# Reading a nanobody interface, mutation by mutation

The starting design is a 125-residue nanobody modelled against a Bacillales protein containing a ribosomal protein eL8/eL30/eS12/Gadd45 domain.

Target sequence: MMKSKWTSLLGLATRAGKVISGEELVVREVRSQKAKLVILSNDASANTSKKILDKCSHYHVPVHKVPDRYTLGHAIGKDARVTIAVMDAGFAKSLITLLDES

Starting nanobody: EVQLVESGGGLVQPGGSLRLSCAASGFDFSLASMSWVRQAPGKGLEWIGRIRLKGSAEYNPSLKSLVTISRDNSKNTLYLQMNSLRAEDTATYYCAKVWYYDGRNPYSLSPLGYWGQGTTVTVSS

Modelled complex:
């Protein structure tokens, strides 16, 4: 299937070793200021969504929502993921631009 | 850190027009979606609209014909043009850095550190 521009770029960032996934790891890297962008699926639970959004707000880490956990998981070579963090500022800026237009 | 300073408010007669400005600093304005919100005296917050990084905007349907949001990324400045003003448009107008965009919940309010002190518009004869 054809991938969108942001999913393709996220795949590249993943192969470059610049993406982590999972709620605990994302929160850790947000707290340490190493996460440069957090992506959160629209179908994450209310508790997960609140936790991620609150942490990102507190530590001033940008957050963008995407349609669902399967779209996000497949972009990074997994089945499903409700949240990931991008660890590289260059990839993060490019992803923010693509996500803003989608 | 995030600093947003609104200006351009004041007294205007009904039917008049006004352009508000919001000077931004402390973040990369070109990478931030921005919004306008207003609060009439004694009322709750009313979302006006938001503008994307490259200038496309979406608006509260009840205000869409009265307002235009624009931005100048080279000047780190957000604008709100208001036309055909009425007494009910009397309010404090705030600009805000959009915290995140959620098409399913467009009224998401930004955290306190993400919006300005406001500028007051009074529409009166």

All structures and binding changes here are computational predictions, not experimental observations. Numbering is sequential along each chain, with no antibody scheme.

The binder uses all three of its complementarity-determining regions (CDRs). In CDR1, Leu31 rests against target Lys93. In CDR2, Arg52 and Leu53 pack against and hydrogen-bond to target Asp100, while Lys54 lies against target Glu101. In CDR3, Trp99 covers target Leu53 and Ser57, Tyr100 meets target Leu53, Val63 and Lys65, and Tyr114 hydrogen-bonds to target His60.

Each trial modifies the baseline, meaning the best design so far.

## Trial 1: positions 100 and 111

The variant changing tyrosine 100 to leucine and proline 111 to isoleucine should bind far more tightly than the starting design. Leucine keeps tyrosine's contacts with target Leu53, Val63 and Lys65, while isoleucine gives up proline's marginal contact with target Ser57.

Binder Trp99 and Tyr101 gain backbone hydrogen bonds to target Val63, and binder Lys54 forms a salt bridge with target Glu101. A smaller side chain, release of proline's constraint, or both may let CDR3 settle along the target strand. Both mutations enter the baseline.

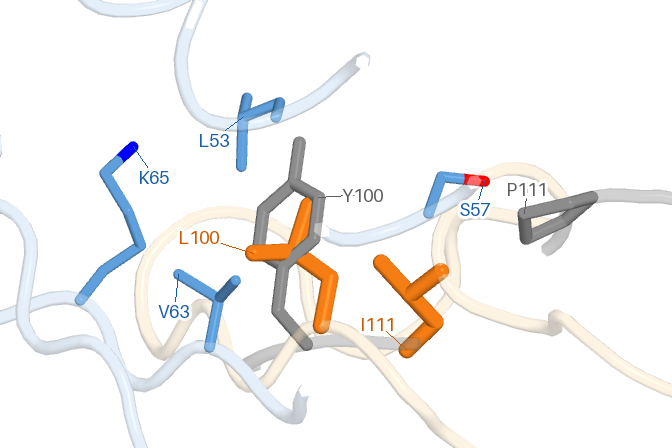
Tyrosine 100 to leucine and proline 111 to isoleucine, with old side chains gray, new ones orange, and target Leu53, Ser57, Val63 and Lys65 blue. Dashes in these pictures mark polar contacts in a single prediction; only those that persist from model to model count as bonds in the text.

## Trial 2: positions 54 and 102

For lysine 54 to valine with aspartate 102 to asparagine, the predicted verdict is a greatly impaired binder. Valine touches target Thr97 in place of the salt bridge to target Glu101. Asparagine still lies against target Lys65 but lacks aspartate's charge pairing. Losing these bridges probably outweighs a new one between binder Arg50 and target Asp100.

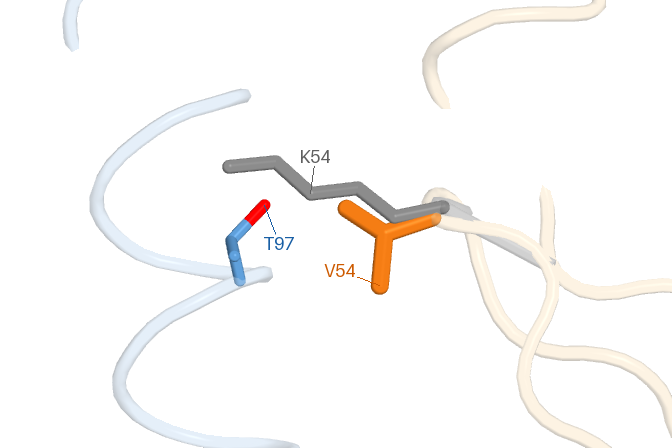
Lysine 54 to valine near target Thr97, with the old binder superimposed on the new pose.

## Trial 3: positions 53 and 100

Changing leucine 53 to isoleucine and leucine 100 to tyrosine is predicted to lower binding sharply. Isoleucine retains the contacts with target Ile96 and Asp100, and tyrosine also keeps its predecessor's partners. Binder Lys54 loses its salt bridge to target Glu101, which may contribute, but contacts at the mutated positions do not explain the drop.

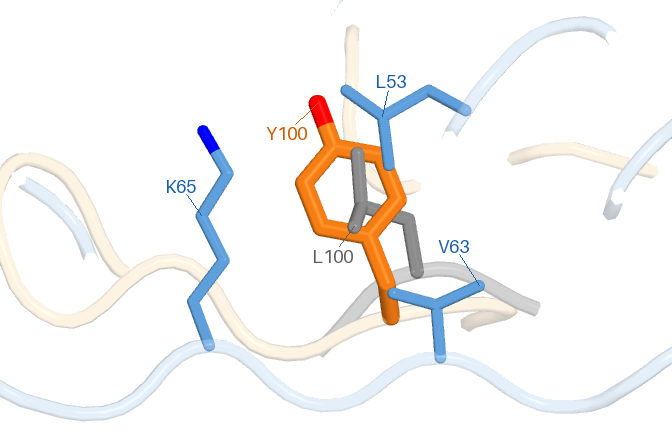
Leucine 100 to tyrosine beside target Leu53, Val63 and Lys65.

## Trial 4: positions 99 and 104

Given tryptophan 99 to phenylalanine and arginine 104 to glycine, the variant is expected to fall far short of the baseline. Phenylalanine preserves tryptophan's contacts with target Leu53, Cys56, Ser57 and Val63. Glycine loses arginine's hydrogen bond to target Asn42, and the bond from binder Tyr114 to target His60 also disappears. A smaller ring and a looser loop could both be costly.

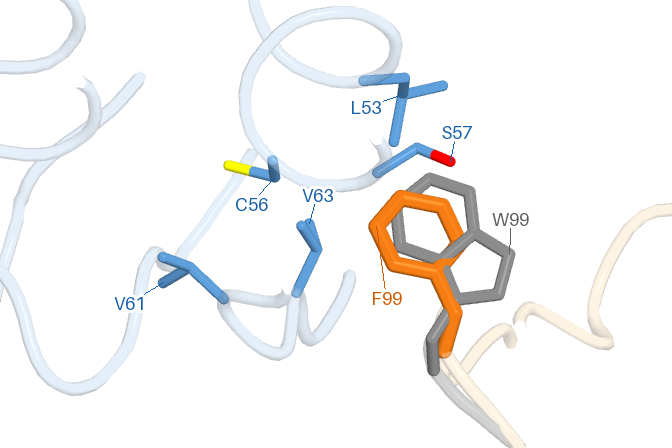
Tryptophan 99 to phenylalanine among target Leu53, Cys56, Ser57 and Val63.

## Trial 5: positions 99 and 100

With tryptophan 99 to glutamine and leucine 100 to tyrosine, the nanobody should bind much less tightly than the baseline. Tyrosine keeps leucine's partners, but glutamine retains only target Ser57. Binder residues 99 and 101 both lose their backbone bonds to target Val63, suggesting that CDR3 loosens from the strand.

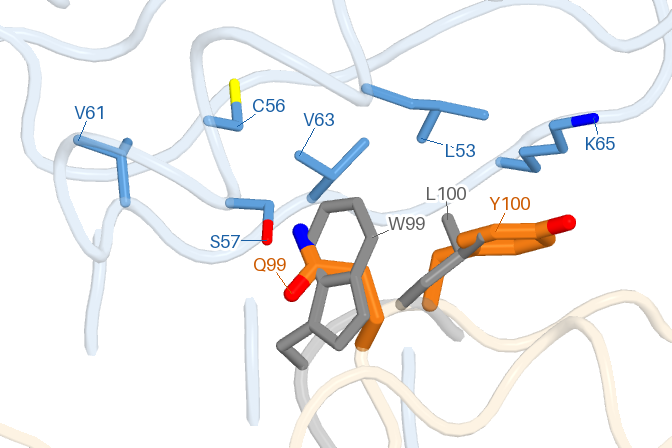
Tryptophan 99 to glutamine and leucine 100 to tyrosine, with target Leu53, Ser57, Val63 and Lys65.

## Trial 6: positions 100 and 104

Next come leucine 100 to phenylalanine and arginine 104 to glycine. The computed verdict is a much weaker binder. Phenylalanine touches the same residues as leucine, but glycine abandons target Asn42, and binder Asp102 stops packing against target Lys65. Either the added bulk or the missing arginine might disturb the loop.

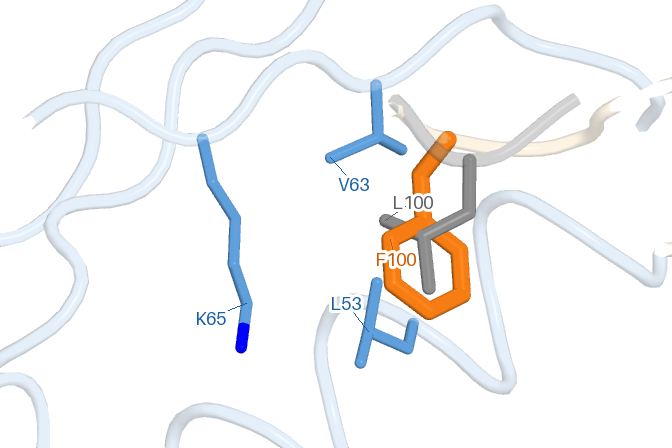
Leucine 100 to phenylalanine beside target Leu53, Val63 and Lys65.

## Trial 7: positions 53 and 100

Mutating leucine 53 to phenylalanine and leucine 100 to aspartate greatly lowers predicted binding. The variant cannot be placed reliably, so its contacts are unknown. The first leucine lay against target Ile96 and Asp100, where a ring may fit poorly. The second met target Leu53 and Val63, unfavorable neighbors for a charge.

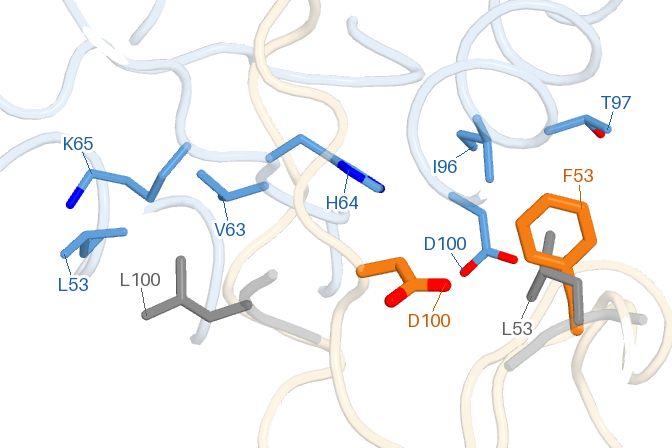
Leucine 53 to phenylalanine and leucine 100 to aspartate, overlaid on the baseline pose near target Leu53, Val63, Ile96 and Asp100.

## Trial 8: positions 100 and 104

Given leucine 100 to asparagine and arginine 104 to lysine, binding is expected to fall far below the baseline. Asparagine keeps target Leu53 but loses target Val63 and Lys65, while lysine only grazes target Asn42. Preserving approximate size at one position and charge at the other appears insufficient.

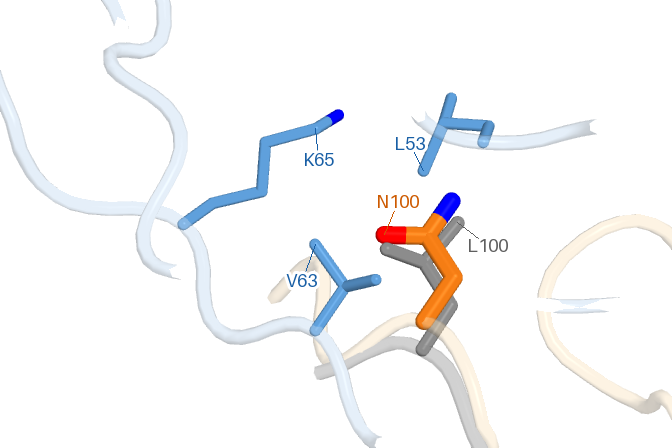
Leucine 100 to asparagine beside target Leu53, Val63 and Lys65.

## Trial 9: positions 31 and 102

The variant combining leucine 31 to glutamine with aspartate 102 to tyrosine should bind far less tightly. No dependable pose emerges. The mutations replace a hydrophobic partner of target Lys93 and remove the charge paired with target Lys65, either of which could matter.

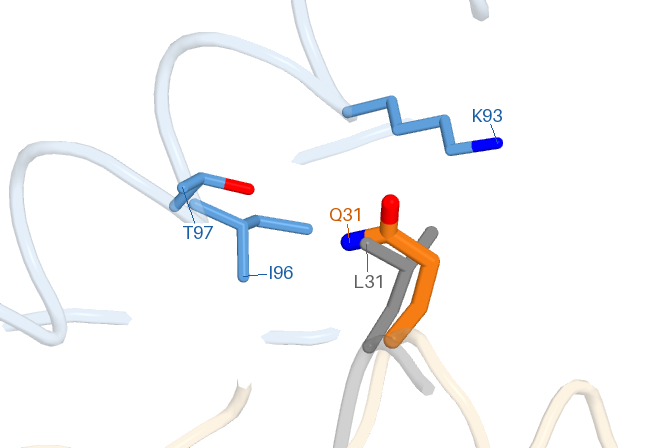
Leucine 31 to glutamine near target Lys93, Ile96 and Thr97.

## Trial 10: positions 105 and 106

For asparagine 105 to glutamine with proline 106 to tyrosine, the predicted verdict is an improved binder. Neither position touches the target consistently, before or after, so contacts do not explain the gain. An effect on loop shape is possible. Both mutations join the baseline.

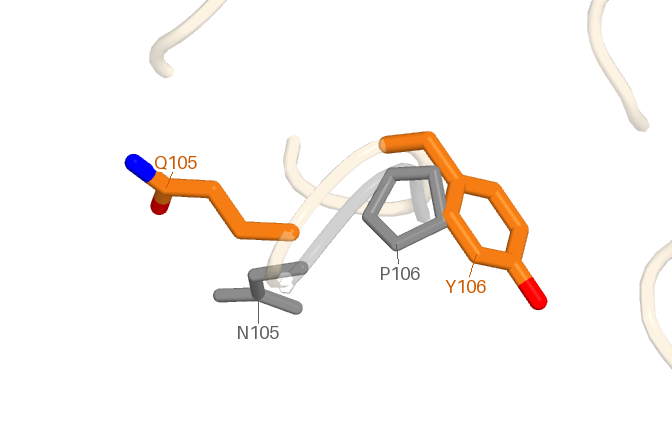
Asparagine 105 to glutamine and proline 106 to tyrosine, with no target residue close enough to show.

## Trial 11: positions 99 and 102

Changing tryptophan 99 to tyrosine and aspartate 102 to tryptophan is predicted to lower binding. Tyrosine preserves the contacts at 99. The new tryptophan spreads over target Asn42, Lys65, Val66 and Pro67 and hydrogen-bonds to that asparagine, which binder Arg104 no longer reaches. Broader packing may not repay the lost salt bridge to target Lys65.

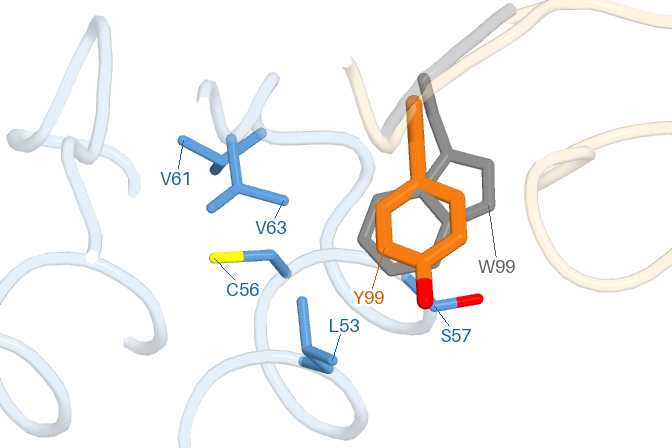
Tryptophan 99 to tyrosine among target Leu53, Cys56, Ser57 and Val63.

## Trial 12: positions 28 and 101

Given aspartate 28 to phenylalanine and tyrosine 101 to leucine, the variant is expected to trail the baseline by a wide margin. In the baseline, binder Asp28 only brushes target Lys93, whereas binder Tyr101 packs against target Val63 and His64 and pairs with that strand's backbone. Its ring may support the pairing, but the variant's placement is too uncertain to tell.

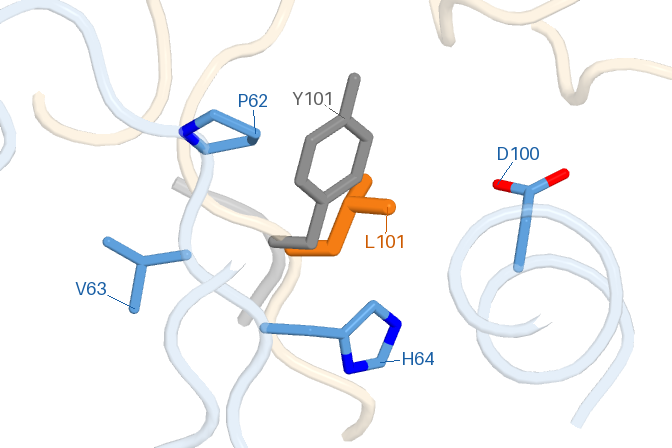
Tyrosine 101 to leucine near target Pro62, Val63, His64 and Asp100.

## Trial 13: positions 99 and 100

With tryptophan 99 to leucine and leucine 100 to phenylalanine, the nanobody should bind much less tightly. Phenylalanine keeps the existing partners, but the new leucine only skims target Ser57 and Val63, and binder Arg104 leaves target Asn42. A ring at 100 apparently cannot replace one at 99.

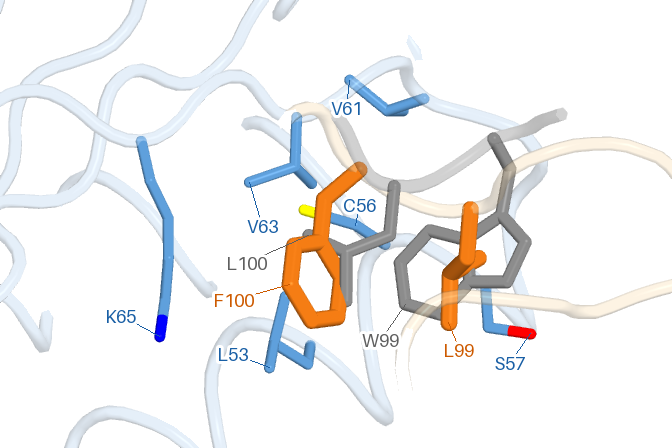
Tryptophan 99 to leucine and leucine 100 to phenylalanine, with target Leu53, Ser57, Val63 and Lys65.

## Trial 14: positions 53 and 100

Consider leucine 53 to arginine with leucine 100 to isoleucine. The modelled verdict is a severely impaired binder, with no trustworthy pose to explain it. Arginine might seem suited to target Asp100, and isoleucine to target Leu53 and Val63. However, arginine is longer than leucine and isoleucine branches nearer the backbone, so either could spoil the fit.

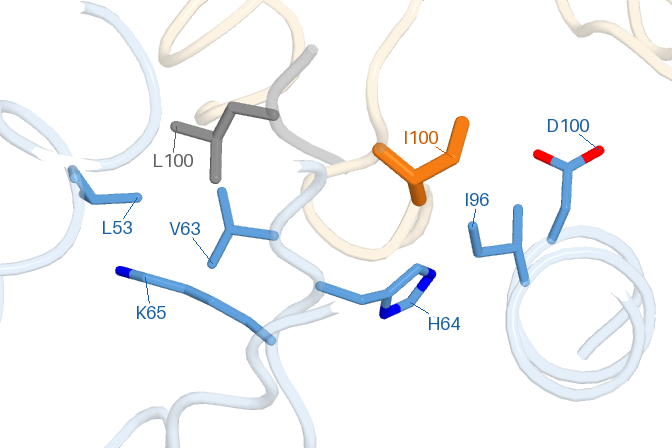
Leucine 100 to isoleucine near target Leu53, Val63, His64 and Lys65.

## Trial 15: positions 99 and 100

Mutating tryptophan 99 to phenylalanine and leucine 100 to tyrosine is predicted to lower binding steeply. Both rings keep their packing partners, yet residue 99 loses its backbone bond to target Val63. Binder Asp102 also loses its salt bridge, and binder Arg104 its hydrogen bond. Similar packing may conceal a loop poorly aligned for polar bonds.

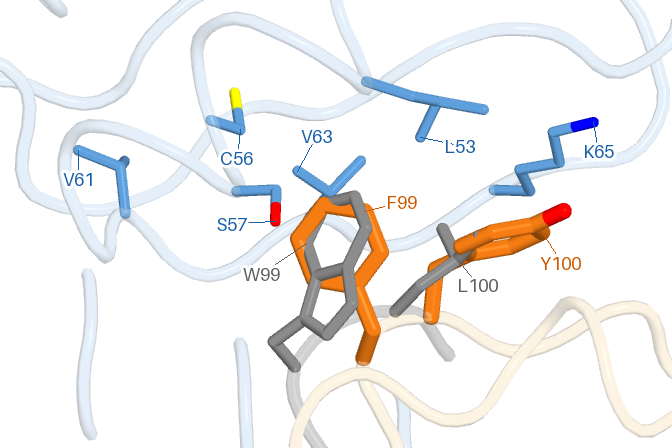
Tryptophan 99 to phenylalanine and leucine 100 to tyrosine, with target Leu53, Cys56, Val63 and Lys65.

## Trial 16: positions 103 and 114

Given glycine 103 to serine and tyrosine 114 to valine, the variant is expected to surpass the baseline in binding. Position 103 makes no lasting target contact in either form, and valine gives up tyrosine's packing and hydrogen bond with target His60. That interaction seems dispensable here, though the contacts leave the gain unexplained. Both mutations are carried forward.

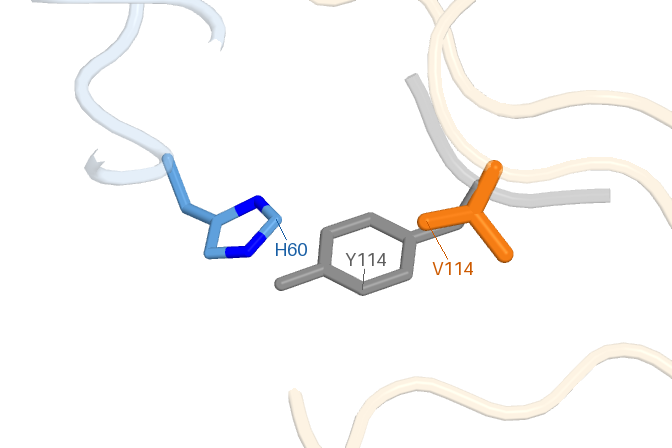
Tyrosine 114 to valine near target His60.

## Trial 17: positions 33 and 99

The variant with serine 33 to proline and tryptophan 99 to glutamine should bind less tightly than the baseline. Proline, like serine, only grazes target Asp100. Glutamine hydrogen-bonds to the backbone of target Cys56 and Val61 but packs only against target Ser57, and binder Asp102 loses its salt bridge. The added bonds seem not to cover these losses.

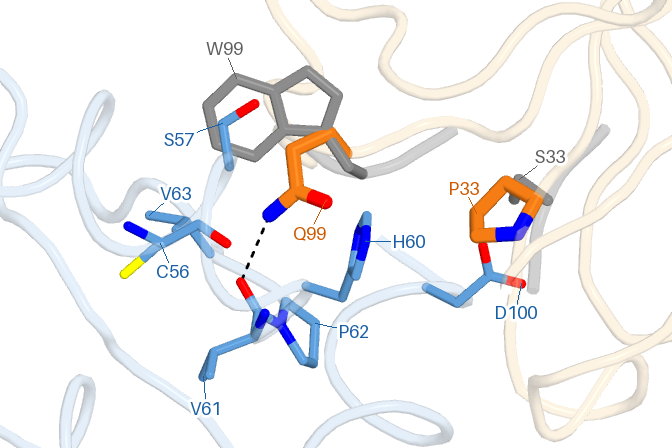
Serine 33 to proline and tryptophan 99 to glutamine, with target Cys56, Ser57, Val61 and Asp100.

## Trial 18: positions 33 and 52

For serine 33 to threonine with arginine 52 to tyrosine, the predicted verdict is a much poorer binder. Threonine gains a hydrogen bond to target Asp100, but tyrosine hardly reaches that residue, where arginine packed. Binder Leu53 also loses its backbone bond there, suggesting a weakened CDR2 grip.

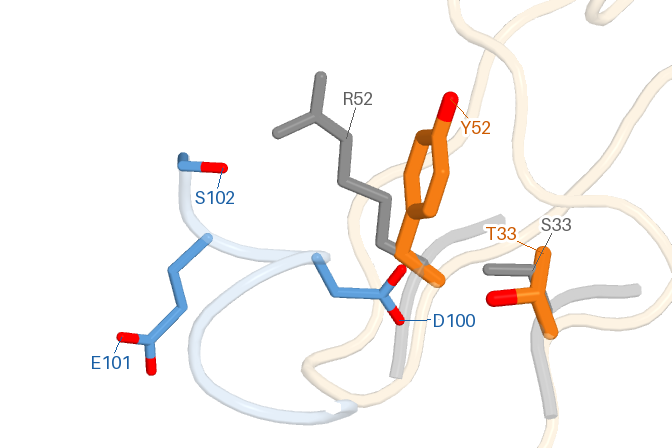
Serine 33 to threonine and arginine 52 to tyrosine near target Asp100, Glu101 and Ser102.

## Trial 19: positions 33 and 100

Changing serine 33 to histidine and leucine 100 to aspartate lowers predicted binding. Histidine hydrogen-bonds to target Asp100, and the new aspartate trades leucine's packing for a salt bridge with target Lys65. The pose shifts, and binder Leu53 moves from target Asp100 to target Ile96. The new polar pairs apparently do not offset the disruption.

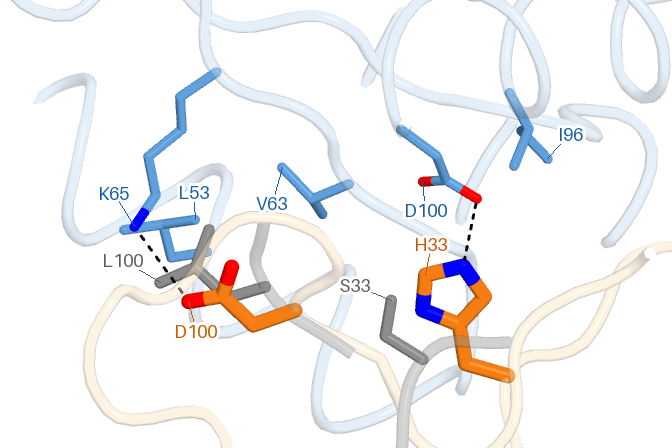
Serine 33 to histidine and leucine 100 to aspartate, with target Leu53, Val63, Lys65 and Asp100.

## What the target wants from a binder

The best design comes from trial 16 and is predicted to bind far better than the start, with a confidently modelled interface. Its new residues are Leu100, Ser103, Gln105, Tyr106, Ile111 and Val114.

Final nanobody: EVQLVESGGGLVQPGGSLRLSCAASGFDFSLASMSWVRQAPGKGLEWIGRIRLKGSAEYNPSLKSLVTISRDNSKNTLYLQMNSLRAEDTATYYCAKVWLYDSRQYYSLSILGVWGQGTTVTVSS

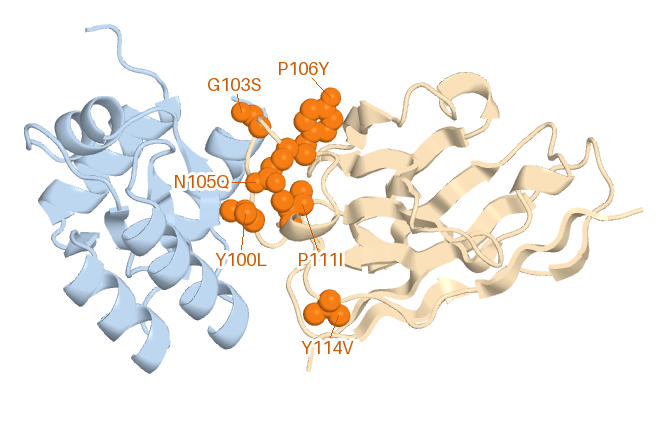
The final complex, with the target pale blue, the binder pale orange, and side chains that differ from the start as orange spheres.

Because mutations come in pairs, preferences at single positions remain inferences. The predictions favor a CDR3 whose backbone pairs with target Val63 and Lys65. Along it, they favor a broad aromatic tryptophan at 99, a compact hydrophobic leucine at 100 and a tyrosine ring at 101, followed by acidic Asp102 facing target Lys65 and the long Arg104 reaching target Asn42.

Against the target's terminal helix, they favor keeping hydrophobic binder Leu31 on target Lys93, binder Arg52 and Leu53 on target Asp100, and positively charged binder Lys54 opposite target Glu101.

The predictions argue against shrinking binder residue 99, placing rings or polar groups at 100, or trading established packing and salt bridges for new hydrogen bonds. They favor preserving this core and exploring CDR3 positions that have little or only peripheral contact with the target.